The target is a cupin type-2 domain-containing protein from leotiomyceta fungi. Its binding site combines strands, helical turns and loops, with both hydrophobic and polar side chains.

Target sequence: MDQPRPQLPASEPKYDSSRPFPSVQSLYQNPIPNFPEKTIVVFQISYPPNGAIPPHTHAGAHISANIVSGYIFNKMNDNPMEVLGPGQFMFEKPTCRHRTCQNASATEPATFIATFIVDTKVVNDVGVQGLVVIDEEYR

Starting binder, a nanobody: QLQLVESGGGLVQAGGSLRLSCTASGSSGSMGWFRQGPGKEREFVASILLENDETYYVDSVKGRFTISRDNAKNTLYLQMNSLKSEDTAVYYCAAGKYPFDRYYDHWGKGTRVTVSS

Numbering runs sequentially along each chain rather than by an antibody scheme. All structures and binding effects here are predicted, not measured. Each step alters the reference, the best design so far.

Problem: With isoleucine in place of Asp101 in its CDR3 loop, is the binder a weaker or stronger partner?

Solution: Much weaker, predictions suggest. Aspartate packs against target Ile134 and hydrogen-bonds to its backbone. Isoleucine cannot make that side-chain bond, and its contacts with target Phe21 and Val132 apparently fail to compensate.

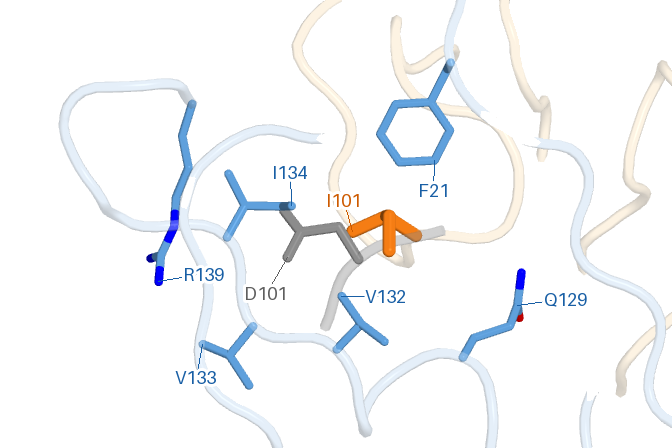
Isoleucine in place of Asp101, old side chain gray and new orange, with target residues including Phe21, Val132 and Ile134 in blue. Dashes in these pictures mark polar contacts in a single prediction; only those that persist from model to model count as bonds in the text.

Problem: Do methionine in place of Phe100 and tyrosine in place of Arg102, both in CDR3, weaken binding?

Solution: No, they strengthen predicted binding, and both enter the reference. Methionine retains target Phe21, Val24, Phe43, Gln129 and Val132, losing Val128. Tyrosine keeps arginine's contacts and adds target Ala59. An uncharged ring plausibly suits these nonpolar neighbours, though this step cannot separate the swaps.

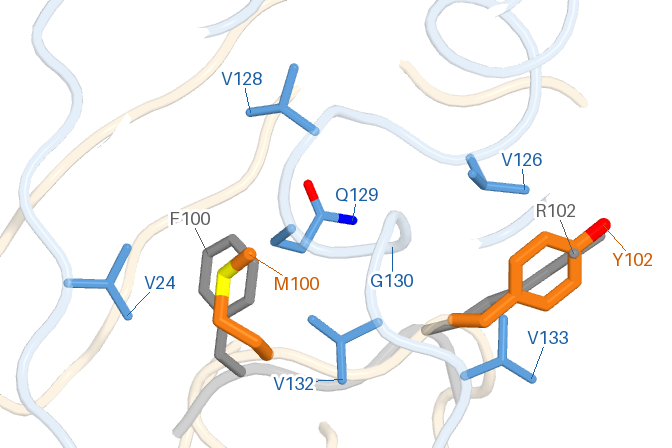
Methionine in place of Phe100 and tyrosine in place of Arg102, near target Val24, Val126 and Val132.

Problem: Do glycine in place of Asp53 in CDR2 and phenylalanine in place of Tyr98 in CDR3 make the binder stickier?

Solution: Yes, stickier as modelled, and both carry forward. Position 53 makes no lasting target contact either way. Phenylalanine keeps the ring against target Phe21, Pro54, Ile134 and Tyr138, so the lost hydrogen bond to Tyr138's backbone seems dispensable. Neither swap earns sole credit.

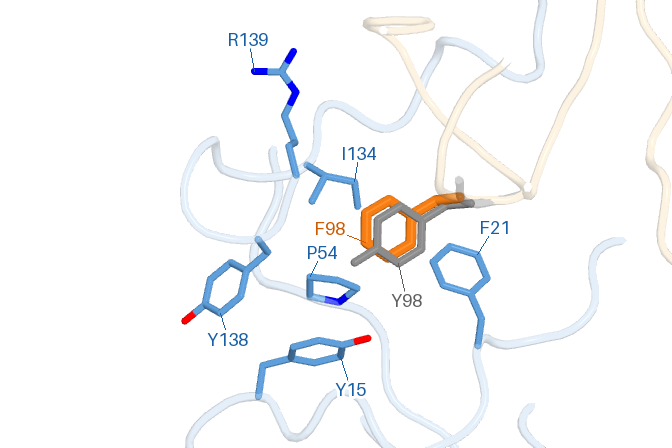
Phenylalanine in place of Tyr98, near target Phe21, Pro54, Ile134 and Tyr138.

Problem: How do tryptophan in place of Met100 and tyrosine in place of Asp105 rate as CDR3 modifications?

Solution: Very harmful to predicted binding. The variant cannot be placed reliably on the target. Tryptophan may crowd methionine's niche by target Val24 and Phe43, while tyrosine cannot reproduce aspartate's salt bridge to target Arg139.

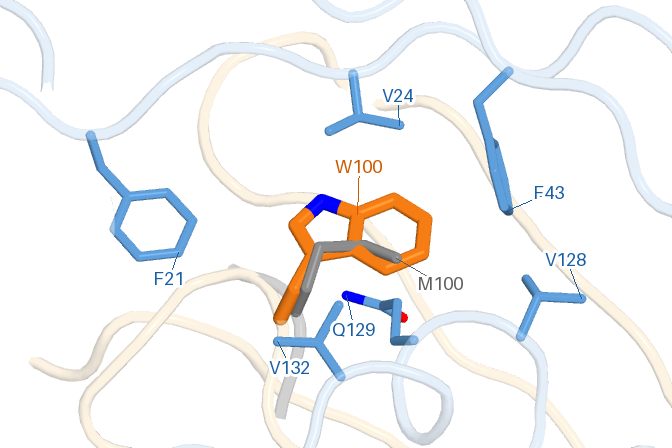
Tryptophan in place of Met100, near target Phe21, Val24 and Phe43.

Problem: True or false: with alanine in place of Ser28 in CDR1, the binder holds less tightly than the reference?

Solution: True, it is predicted to bind less tightly. Neither residue steadily touches the target, and the mixed gains and losses elsewhere leave the decline unexplained.

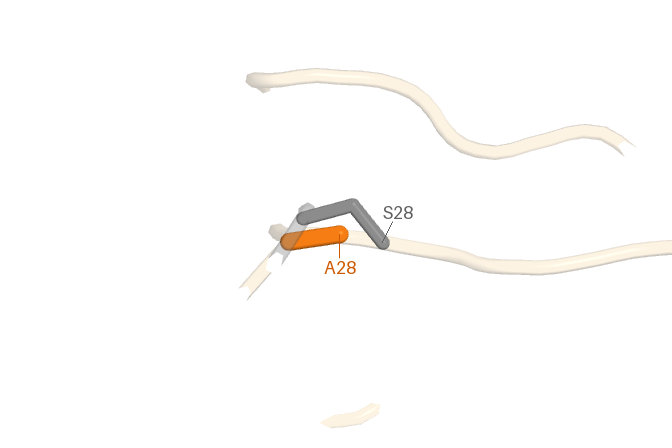
Alanine in place of Ser28, with no target residue close enough to draw.

Problem: If the reference's CDR3 acquires histidine in place of Phe98 and leucine in place of Met100, which way does binding move?

Solution: Sharply downward, by prediction, with no dependable bound structure. Histidine may be too polar for the patch around target Phe21 and Ile134, or branched leucine may fit poorly where flexible methionine lies.

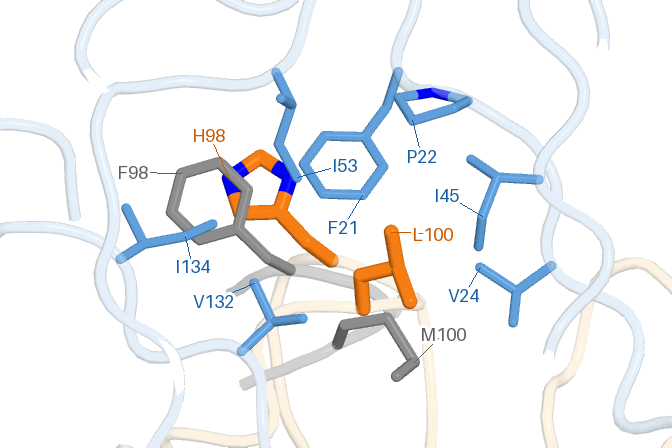
Histidine in place of Phe98 and leucine in place of Met100, near target Phe21, Val24 and Ile134.

Problem: With leucine in place of both Ile48 in CDR2 and Asp101, is the binder a weaker or stronger partner?

Solution: Far weaker, the computation indicates, and its placement is uncertain. Both original residues hydrogen-bond to target Gln129 through their backbones. Leucine has the same backbone groups, so altered loop shape or the lost charge may be responsible.

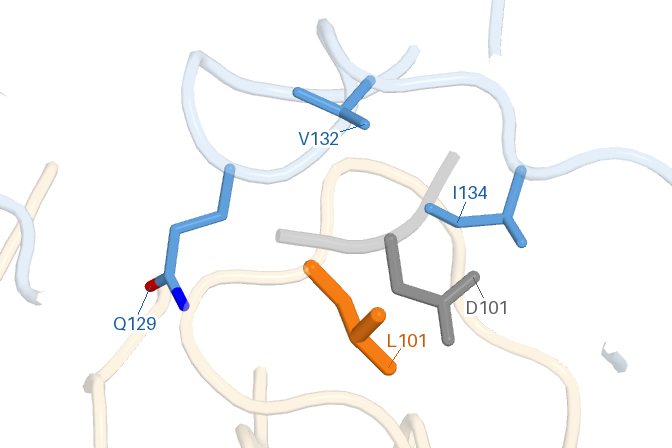
Leucine in place of Asp101, overlaid on the earlier design's pose, near target Gln129, Val132 and Ile134.

Problem: Does glutamate in place of Tyr103 in CDR3 weaken binding?

Solution: Yes, predicted binding drops steeply. Tyrosine rests against target Val133 and Arg139, whereas glutamate retains only Arg139. A complementary charge seems a poor exchange for the ring's broad packing surface.

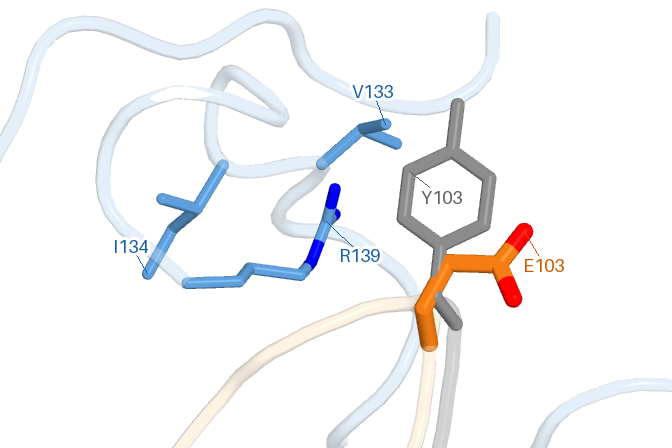
Glutamate in place of Tyr103, near target Val133, Ile134 and Arg139.

Problem: Does lysine in place of Gly96 in CDR3 make the binder stickier?

Solution: Yes, it is predicted to be stickier, and lysine joins the reference. Glycine has no stable target contact, while lysine hydrogen-bonds to the backbone of target Gln129. Its long reach probably helps, although contacts also shift at binder Phe44, Glu54 and Tyr56.

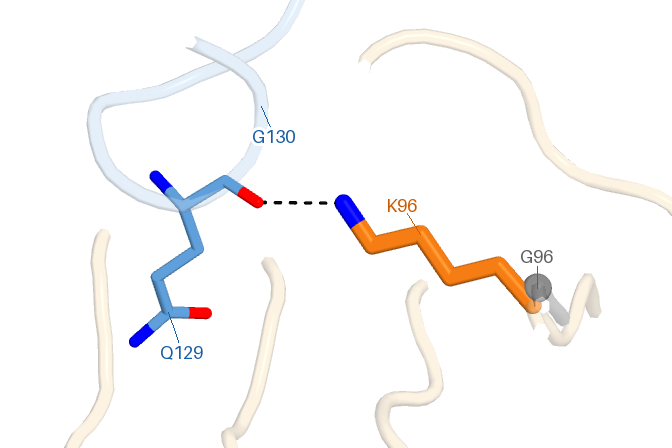
Lysine in place of Gly96, near target Gln129 and Gly130.

Problem: How do histidine in place of Ser47 and leucine in place of Glu54 rate as modifications around CDR2?

Solution: Very harmful to modelled binding. Histidine touches target Gln129 but lacks serine's hydrogen bond to it. Leucine stays against target Gln25 but loses the hydrogen bonds to target Ser26 and Gln129. Thinning this polar network probably hurts, though either swap could dominate.

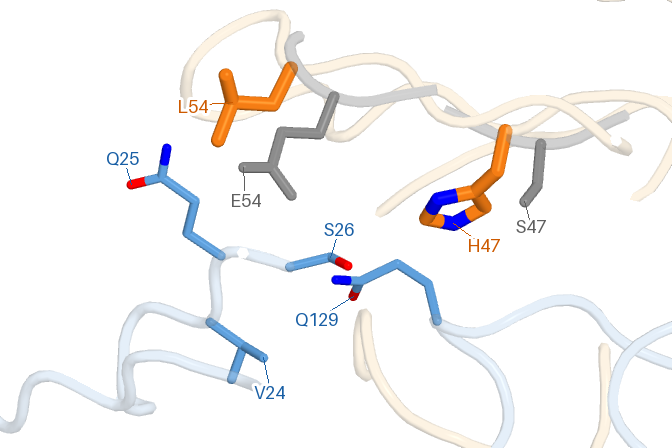
Histidine in place of Ser47 and leucine in place of Glu54, near target Gln25, Ser26 and Gln129.

Problem: True or false: with asparagine in place of Ile48 and glutamine in place of Asp101, the binder holds less tightly than the reference?

Solution: True, far less tightly by prediction, and no trustworthy complex emerges. In this reference, Asp101 bonds to the backbone of target Ile134 and forms a salt bridge with target Arg139. Neutral glutamine cannot supply that bridge, and polar asparagine may unsettle the base of CDR2.

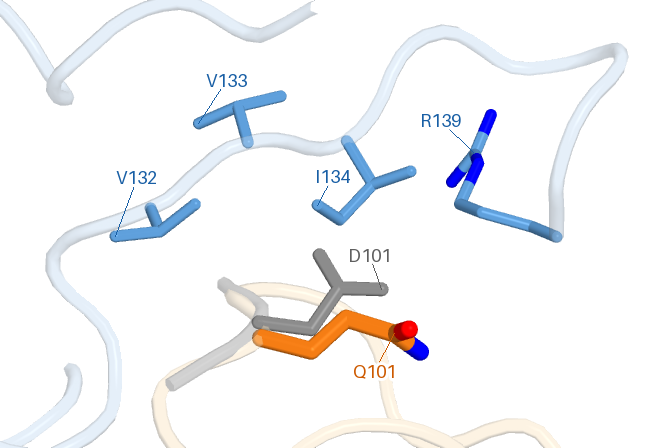
Glutamine in place of Asp101, near target Ile134 and Arg139.

Problem: If the reference acquires leucine in place of Tyr102, which way does binding move?

Solution: A long way down, according to the prediction. Leucine keeps the backbone bond to target Val132 and the packing against Val126 and Val133, but misses target Ala59 and Gly130. Hydrophobicity without the ring's breadth appears insufficient.

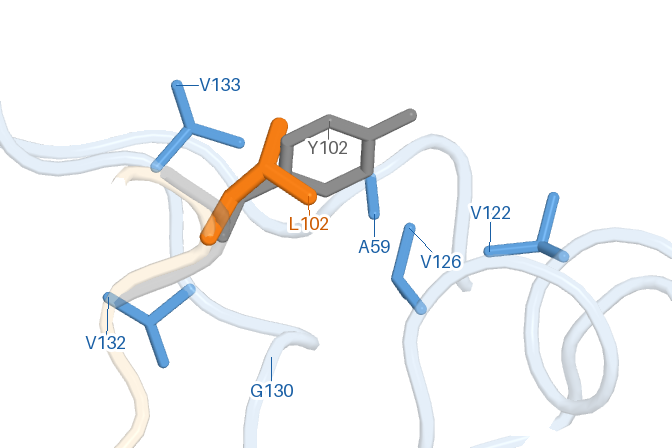
Leucine in place of Tyr102, near target Ala59, Val126, Gly130 and Val133.

Problem: With arginine in place of Tyr102, is the binder a weaker or stronger partner?

Solution: Much weaker, as computed. Restoring the starting residue likewise forfeits target Ala59 and Gly130, so length seems no substitute for a ring. This isolated reversal suggests that tyrosine contributes to the earlier paired gain.

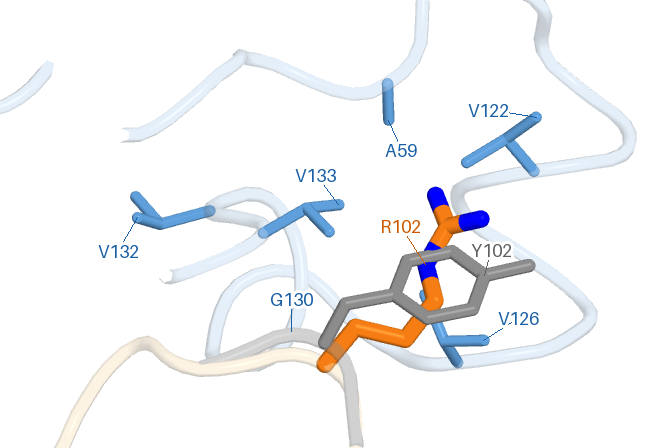
Arginine in place of Tyr102, near target Ala59, Val126, Gly130 and Val133.

Problem: Do tyrosine in place of Glu54 and valine in place of Met100 weaken binding?

Solution: Yes, the expected loss is large. Tyrosine gives up the hydrogen bonds to target Ser26 and Gln129. Shorter valine touches target Phe21 but loses Phe43 and the backbone bonds with target Leu131 and Val132. Either set of losses could matter.

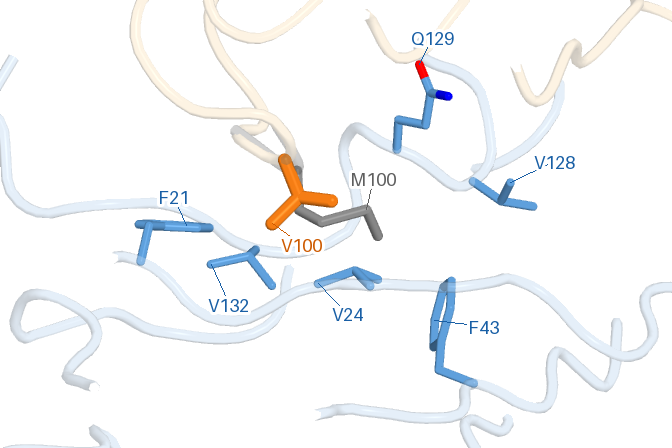
Valine in place of Met100, near target Phe21, Val24, Phe43 and Val132.

Problem: Do tyrosine in place of Thr55 and lysine in place of Tyr56, at CDR2's far end, make the binder stickier?

Solution: No, far less sticky in the prediction. Position 55 hardly engages the target either way. Lysine trades the ring's packing against target Gln29, Gly127 and Val128 for hydrogen bonds to the backbone of target Asn124 and Asp125. Binder Phe44 and Ser47 also lose contacts, so the losses may outweigh the new bonds.

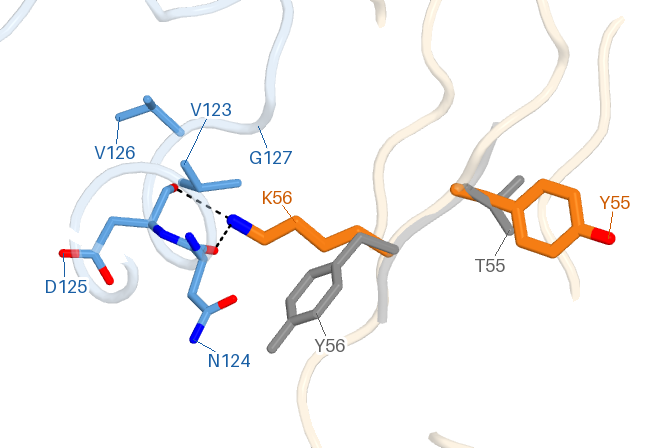
Tyrosine in place of Thr55 and lysine in place of Tyr56, with the old binder overlaid on the new pose, near target Asn124, Asp125 and Gly127.

The best design carries Gly53, Lys96, Phe98, Met100 and Tyr102. It is predicted to bind far better than the start, with a confidently modelled interface.

Final sequence: QLQLVESGGGLVQAGGSLRLSCTASGSSGSMGWFRQGPGKEREFVASILLENGETYYVDSVKGRFTISRDNAKNTLYLQMNSLKSEDTAVYYCAAKKFPMDYYYDHWGKGTRVTVSS

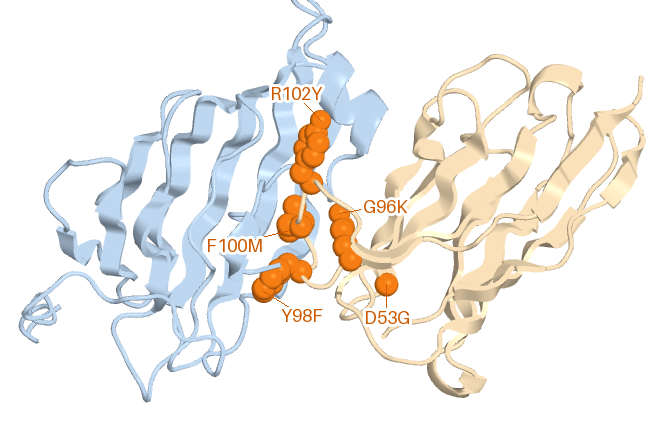
The final complex, target pale blue and binder pale orange, with side chains that differ from the start as orange spheres.

The predictions favor a CDR3 that combines hydrophobic packing with hydrogen bonds along the target loop from Gln129 to Ile134. Single swaps support lysine at binder position 96, aspartate at 101 beside target Ile134 and Arg139, and tyrosines at 102 and 103 against target Val133. Paired swaps more tentatively favor a nonpolar ring at binder position 98, flexible methionine at 100, a ring at 56, and the hydrogen bonds of binder Ser47 and Glu54 to target Gln129 and Ser26.

They disfavor trading these rings for charged or aliphatic side chains, replacing Asp101 or Glu54 with hydrophobic residues and, on paired evidence alone, altering Ile48 or putting tryptophan, leucine or valine at binder position 100.